# Side-chain replacements in a minibinder against an IS110 family transposase

The target was an IS110 family transposase from Alphaproteobacteria.

Target sequence: MIQQLSGPVKVGFEATGGHEWVLWTELVDAGIIAVQLSPAQIKAFALSRGTLAKTDRIDAELIARFMAFRPEAGRELPDENLRILRTLTTRRGQIVEMRKRLRAQISARRKQGVSADVETLDDELKEVLDTQIDDIERRIENVIAQVETLAAKANLLRSIPGIGPVSAAMLIAELPELGRMTSGEAAAMTGLAPVPHDSGAMRGRRTIAGGRRSLRHVLFQAALAAACHNPILRPVAKRLKERGKPHKLTIIAIARRLVTIANAIIKTGAPWQPQPDK

Starting binder: MKEPNVRLFIVYERNGKRRMIAAEVDKPDLDIDKVNIVKAYTFDGDGALVEVEVYIDSDGKLRYRYLS

All structures and binding changes described here were predicted by computation, and none was checked by measurement.

## V11N and G47Q

Our first mutant, carrying V11N and G47Q, gave a large predicted loss against the starting baseline. The binder's V11, in strand 1, had rested on target T268 and A270, while G47, in strand 4, had grazed target R256, R257 and T260. The mutant could not be placed reliably, and neither replacement could be blamed alone.

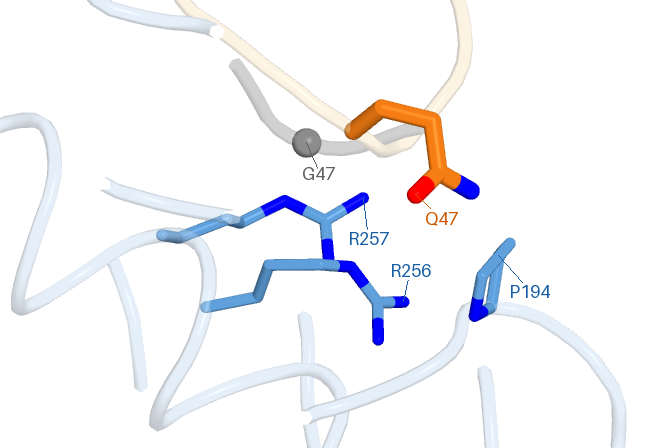
G47Q is shown near target P194, R256 and R257, with the old residue gray, the new orange and the target blue. In every panel, a dashed line is a polar contact in that particular model; only those that persist from model to model count as bonds in the text.

## Y41H, D46R and G47V

Together, Y41H, D46R and G47V were strongly disfavored by the calculation. Y41, in strand 3, had contacted target A264, and loop residue D46 had made a backbone hydrogen bond to target R256. No convincing complex emerged; perhaps R46 repelled that arginine, or valine crowded the glycine site.

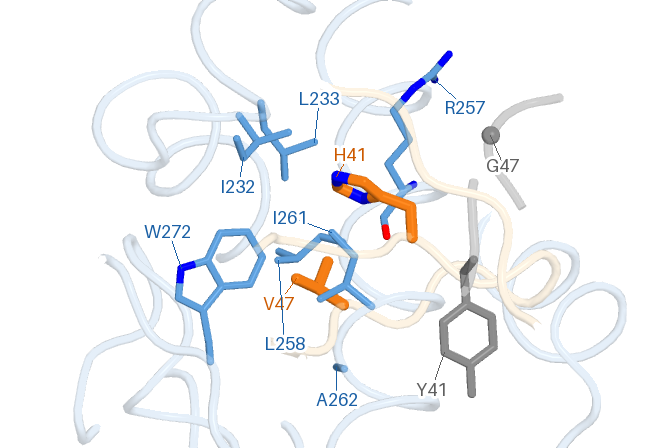
Y41H and G47V are overlaid on the baseline pose near target I232, R257, I261 and W272.

## R7E, R18W and Y41K

The mutant with R7E, R18W and Y41K was expected to be a much weaker binder. R7 had lain against target I232, and R18, in strand 2, had contacted target A270 and hydrogen-bonded to the T268 backbone. The new arrangement was uncertain, but tryptophan may have forfeited that bond, and lysine may have suited target A264 poorly.

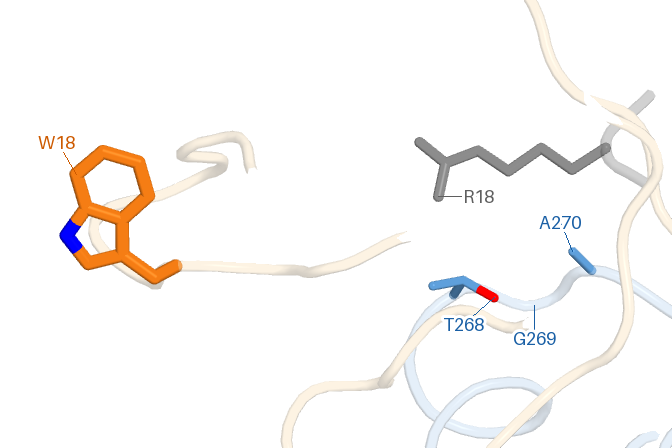
R18W is overlaid on the baseline pose beside target T268, G269 and A270.

## E3A and Y12R

Pairing E3A with Y12R was predicted to weaken binding greatly. Loop residue E3 had no lasting target contact, whereas Y12, in strand 1, had hydrogen-bonded to target Q273 and D277. That made Y12R the likelier cause, although there was no dependable pose to examine.

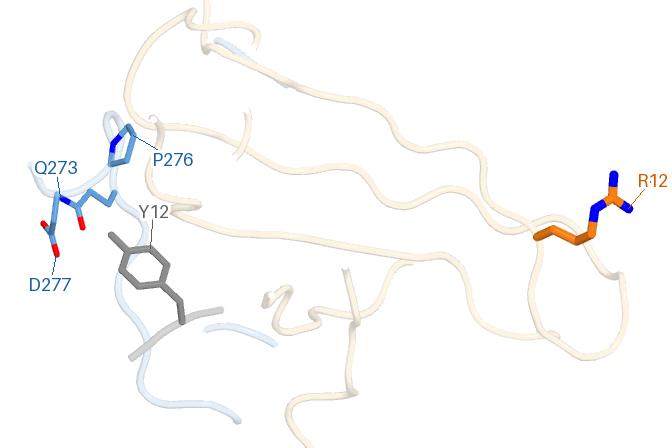
Y12R is superimposed on the baseline pose near target Q273, P276 and D277.

## E3K, D29E and L49A

E3K, D29E and L49A were predicted to be highly deleterious as a set. The two loop replacements left their contacts unchanged. In strand 4, A49 kept the backbone hydrogen bond to target S183 but lost leucine's packing against target T260 and I261. Alanine's lone methyl group was probably too short to cover this patch.

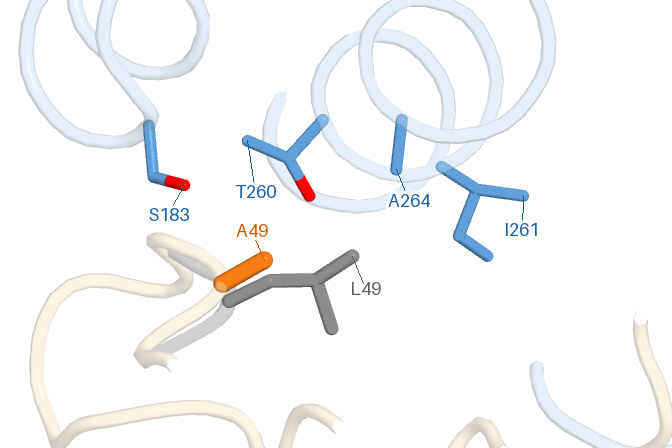
L49A is shown with target S183, T260, I261 and A264.

## R19E, I21M and A48G

Combining R19E, I21M and A48G produced a predicted loss. In strand 2, E19 preserved the contacts with target Q273, but M21 reached only target P276, where isoleucine had also covered Q275. G48 gave up most of alanine's contact with target S183, and Y12 lost its bond to the target's D277 backbone. These small losses may have added up.

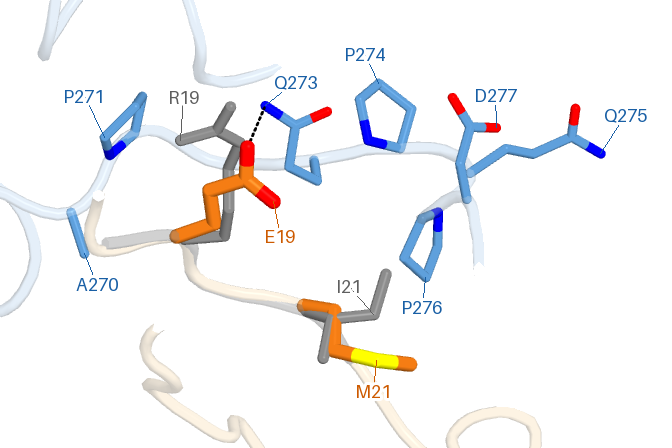
R19E and I21M appear beside target Q273, Q275 and P276.

## Y12W and I21V

The calculation strongly disfavored Y12W with I21V. No trustworthy pose was found. Tryptophan lacks tyrosine's hydroxyl, which may have cost hydrogen bonds to target Q273 and D277, while the shorter valine may have covered less of target Q275 and P276.

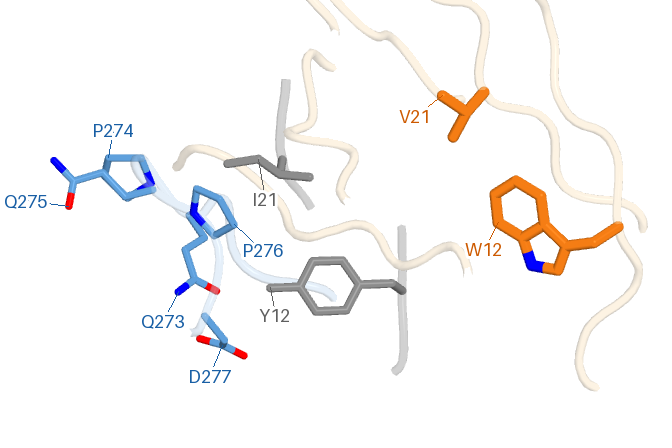
Y12W and I21V are overlaid on the baseline pose along target Q273 through D277.

## R18S, D29Y and L49T

A large predicted loss followed R18S, D29Y and L49T. The binder's placement was unresolved. D29 had only brushed target P276, so the other positions offered likelier explanations: serine lacked arginine's reach toward target T268, and threonine offered less nonpolar surface to target T260 and I261.

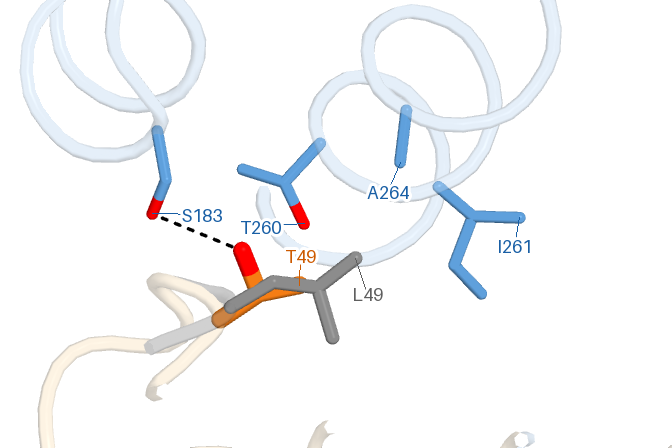
L49T is shown near target S183, T260, I261 and A264.

## R14I, A22F and F43Y

With R14I, A22F and F43Y, we had a design expected to bind far more weakly. R14 had contacted target D277 and hydrogen-bonded to the K278 backbone, a bond an isoleucine side chain cannot make. A22 had sat against target I232, and F43 against target R257 and I261. Added bulk may have crowded either site, though the model was too uncertain to tell.

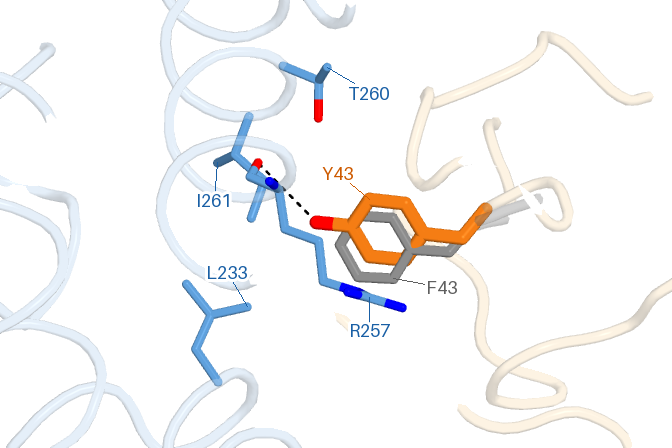
F43Y appears among target L233, R257, T260 and I261.

## M20K and F43V

M20K plus F43V was predicted to weaken binding sharply. M20, in strand 2, had nestled against target A264 and I265 while pairing its backbone with target P271 and Q273. The mutant had no credible pose. Lysine plausibly brought charge into a nonpolar site, and valine may have fallen short of target R257 and I261.

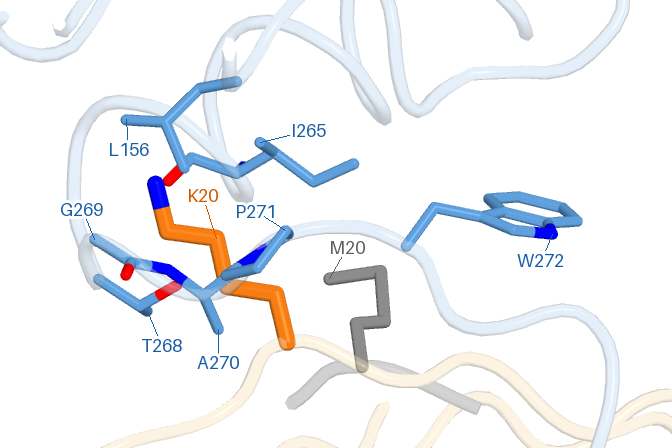
M20K is overlaid on the baseline pose near target I265, A270, P271 and W272.

## V11A, P28M and Y55W

Combining V11A, P28M and Y55W produced a predicted gain, and this mutant replaced the starting design as the baseline. A11 kept contact with target T268 but released A270, which binder M20 now reached. Y12 gained packing against target P276, and K39 against target T268. Neither M28, in a loop, nor W55, in strand 4, touched the target steadily. The smaller alanine may have let its neighbors settle closer, but it was never tested alone.

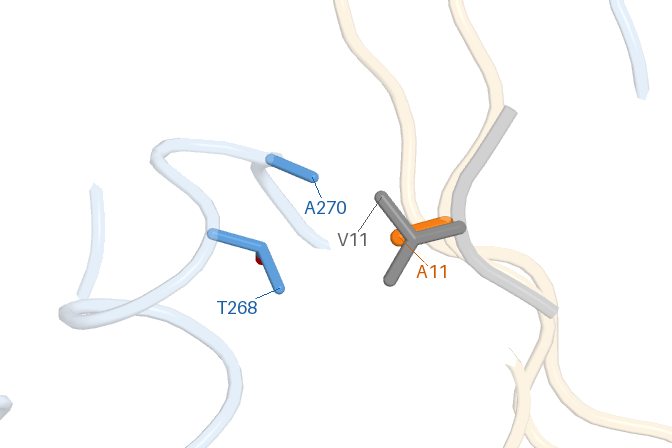
V11A is shown beside target T268 and A270.

## A11K and R18Q

Against this new baseline, A11K with R18Q was predicted to be strongly deleterious. The complex could not be modelled with confidence. Lysine may have been too large beside target T268, and glutamine may have missed arginine's bond to that residue's backbone and its packing against target G269 and A270.

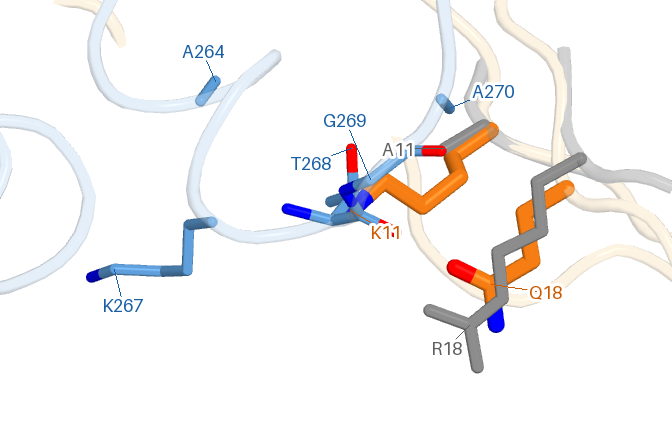
A11K and R18Q are superimposed on the baseline pose near target K267, T268, G269 and A270.

## R14E, A48E and L49P

R14E, A48E and L49P brought a large predicted loss. No reliable placement remained, but chemistry suggested causes. E14 could have repelled target D277, and E48 could have crowded target S183. Proline, lacking an amide hydrogen, may have distorted strand 4 and broken the backbone bonds L49 had made to target S183 and T260.

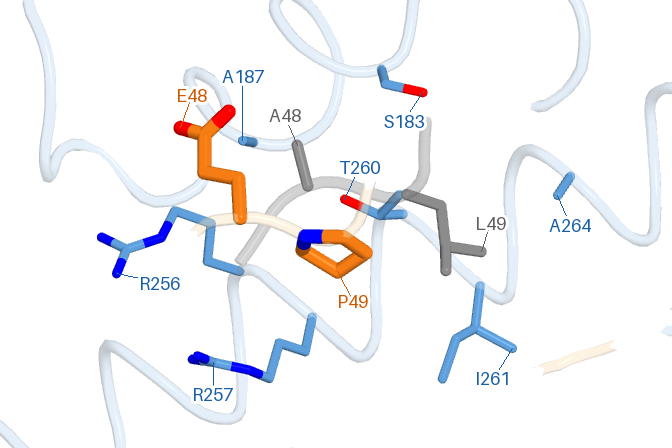
A48E and L49P appear with target S183, A187, T260 and I261.

## M20Y, G47D and A48T

The mutant bearing M20Y, G47D and A48T was heavily disfavored by the calculation. Its binding geometry was undetermined. A rigid tyrosine may not have fitted where flexible methionine had met target A264, I265 and A270. The other replacements added bulk near target R257, T260 and S183.

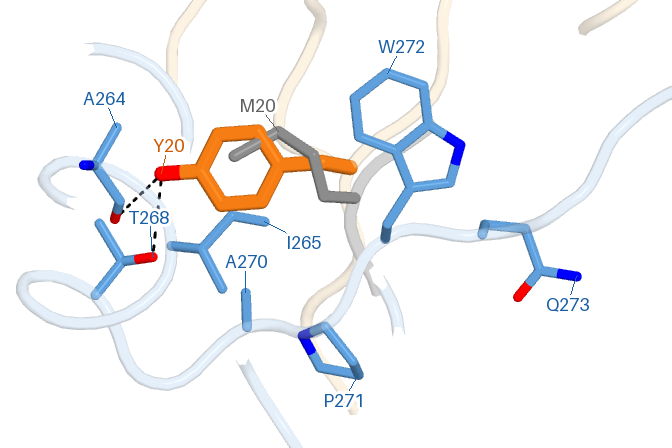
M20Y is shown among target A264, I265, A270 and W272.

## R7P and D29N

Pairing R7P with D29N was predicted to strengthen binding, and both replacements entered the baseline. P7 retained the contact with target I232. Where D29 had only skimmed target P276, N29 made a backbone hydrogen bond to target Q275 and lay against Q275 and K278. Meanwhile, binder Y12 and R14 lost their bonds to the target's D277 backbone, and Y12 left target P276. The new loop contacts may have outweighed those losses, although proline could also have contributed.

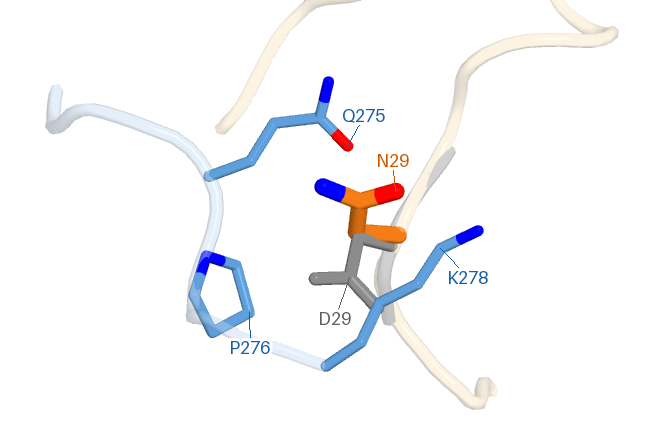
D29N appears beside target Q275, P276 and K278.

## A22D and D46N

Adding A22D and D46N was expected to give a much weaker binder. N46 kept the backbone bond to target R256. In strand 2, however, A22 had fitted against target I232 and W272, whereas D22 hardly reached I232, and binder F9 lost target I261. A charge on this hydrophobic patch was the probable cause. New contacts from R18 to target G269 and D26 to target P276 did not compensate.

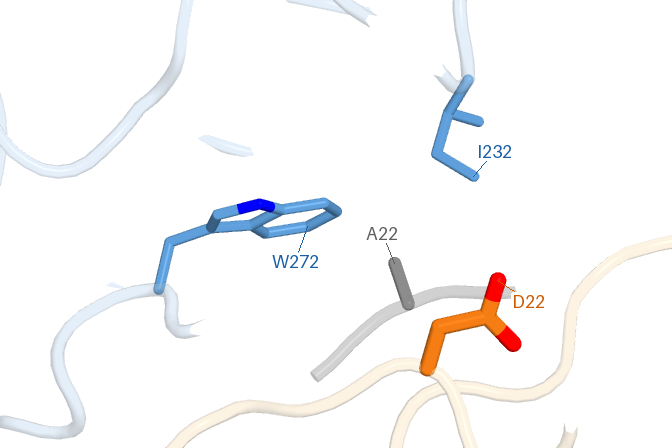
A22D is shown with target I232 and W272.

## F9V and Y41H

F9V with Y41H gave a large predicted loss. F9, in strand 1, had bridged target I232, I261 and W272, while Y41 had covered target A264 and T268. The modelled binder moved elsewhere: V9 paired its backbone with target G12 and met target A60, I63, A64 and M67, and H41 had no lasting contact. Shrinking these two side chains may have removed the original site's anchors.

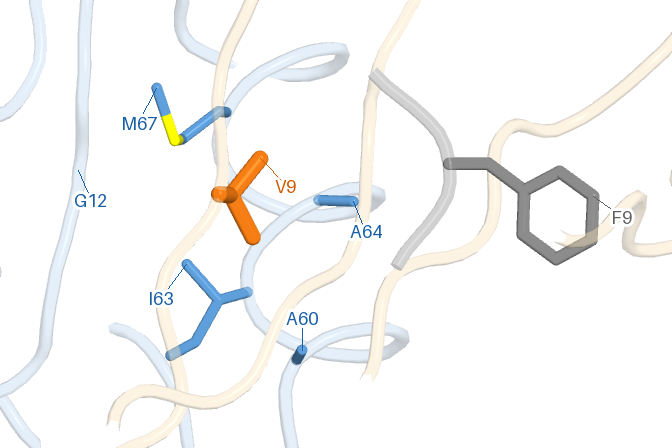
F9V is shown near target G12, A60, I63, A64 and M67, with the baseline binder overlaid on the new pose.

## What the predictions favored

The best design overall carried R7P, V11A, P28M, D29N and Y55W. It had a confidently modelled interface and was expected to bind more strongly than the starting design.

Final binder: MKEPNVPLFIAYERNGKRRMIAAEVDKMNLDIDKVNIVKAYTFDGDGALVEVEVWIDSDGKLRYRYLS

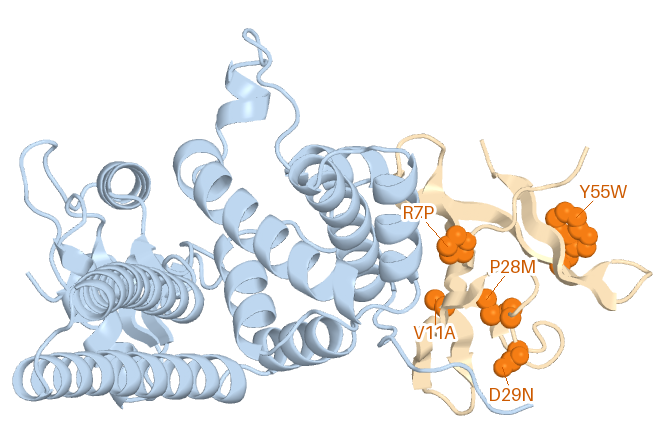
The final complex shows the target in pale blue, the binder in pale orange and the replaced side chains as orange spheres.

The predictions favored a nonpolar binder face against the target's helices. That meant aromatic F9 against target I232, I261 and W272, with small, uncharged A22 alongside. It also meant flexible M20 on target A264 and I265, aromatic Y41 and F43 near target A264 and I261, and leucine at 49 covering target T260 and I261.

Along the target's C-terminal loop, they favored hydrogen bonds from R18 and backbone bonds at M20 and N29, with I21 supplying packing and position 11 kept small. Tyrosine at 12 also seemed worth keeping, although its contacts faded in the final model.

The changes to avoid appeared to be charge at binder positions 20 and 22, extra bulk at 47 and 48, and smaller side chains at 9, 41, 43 and 49. Because every mutant combined replacements, each of these single-position preferences remained an inference.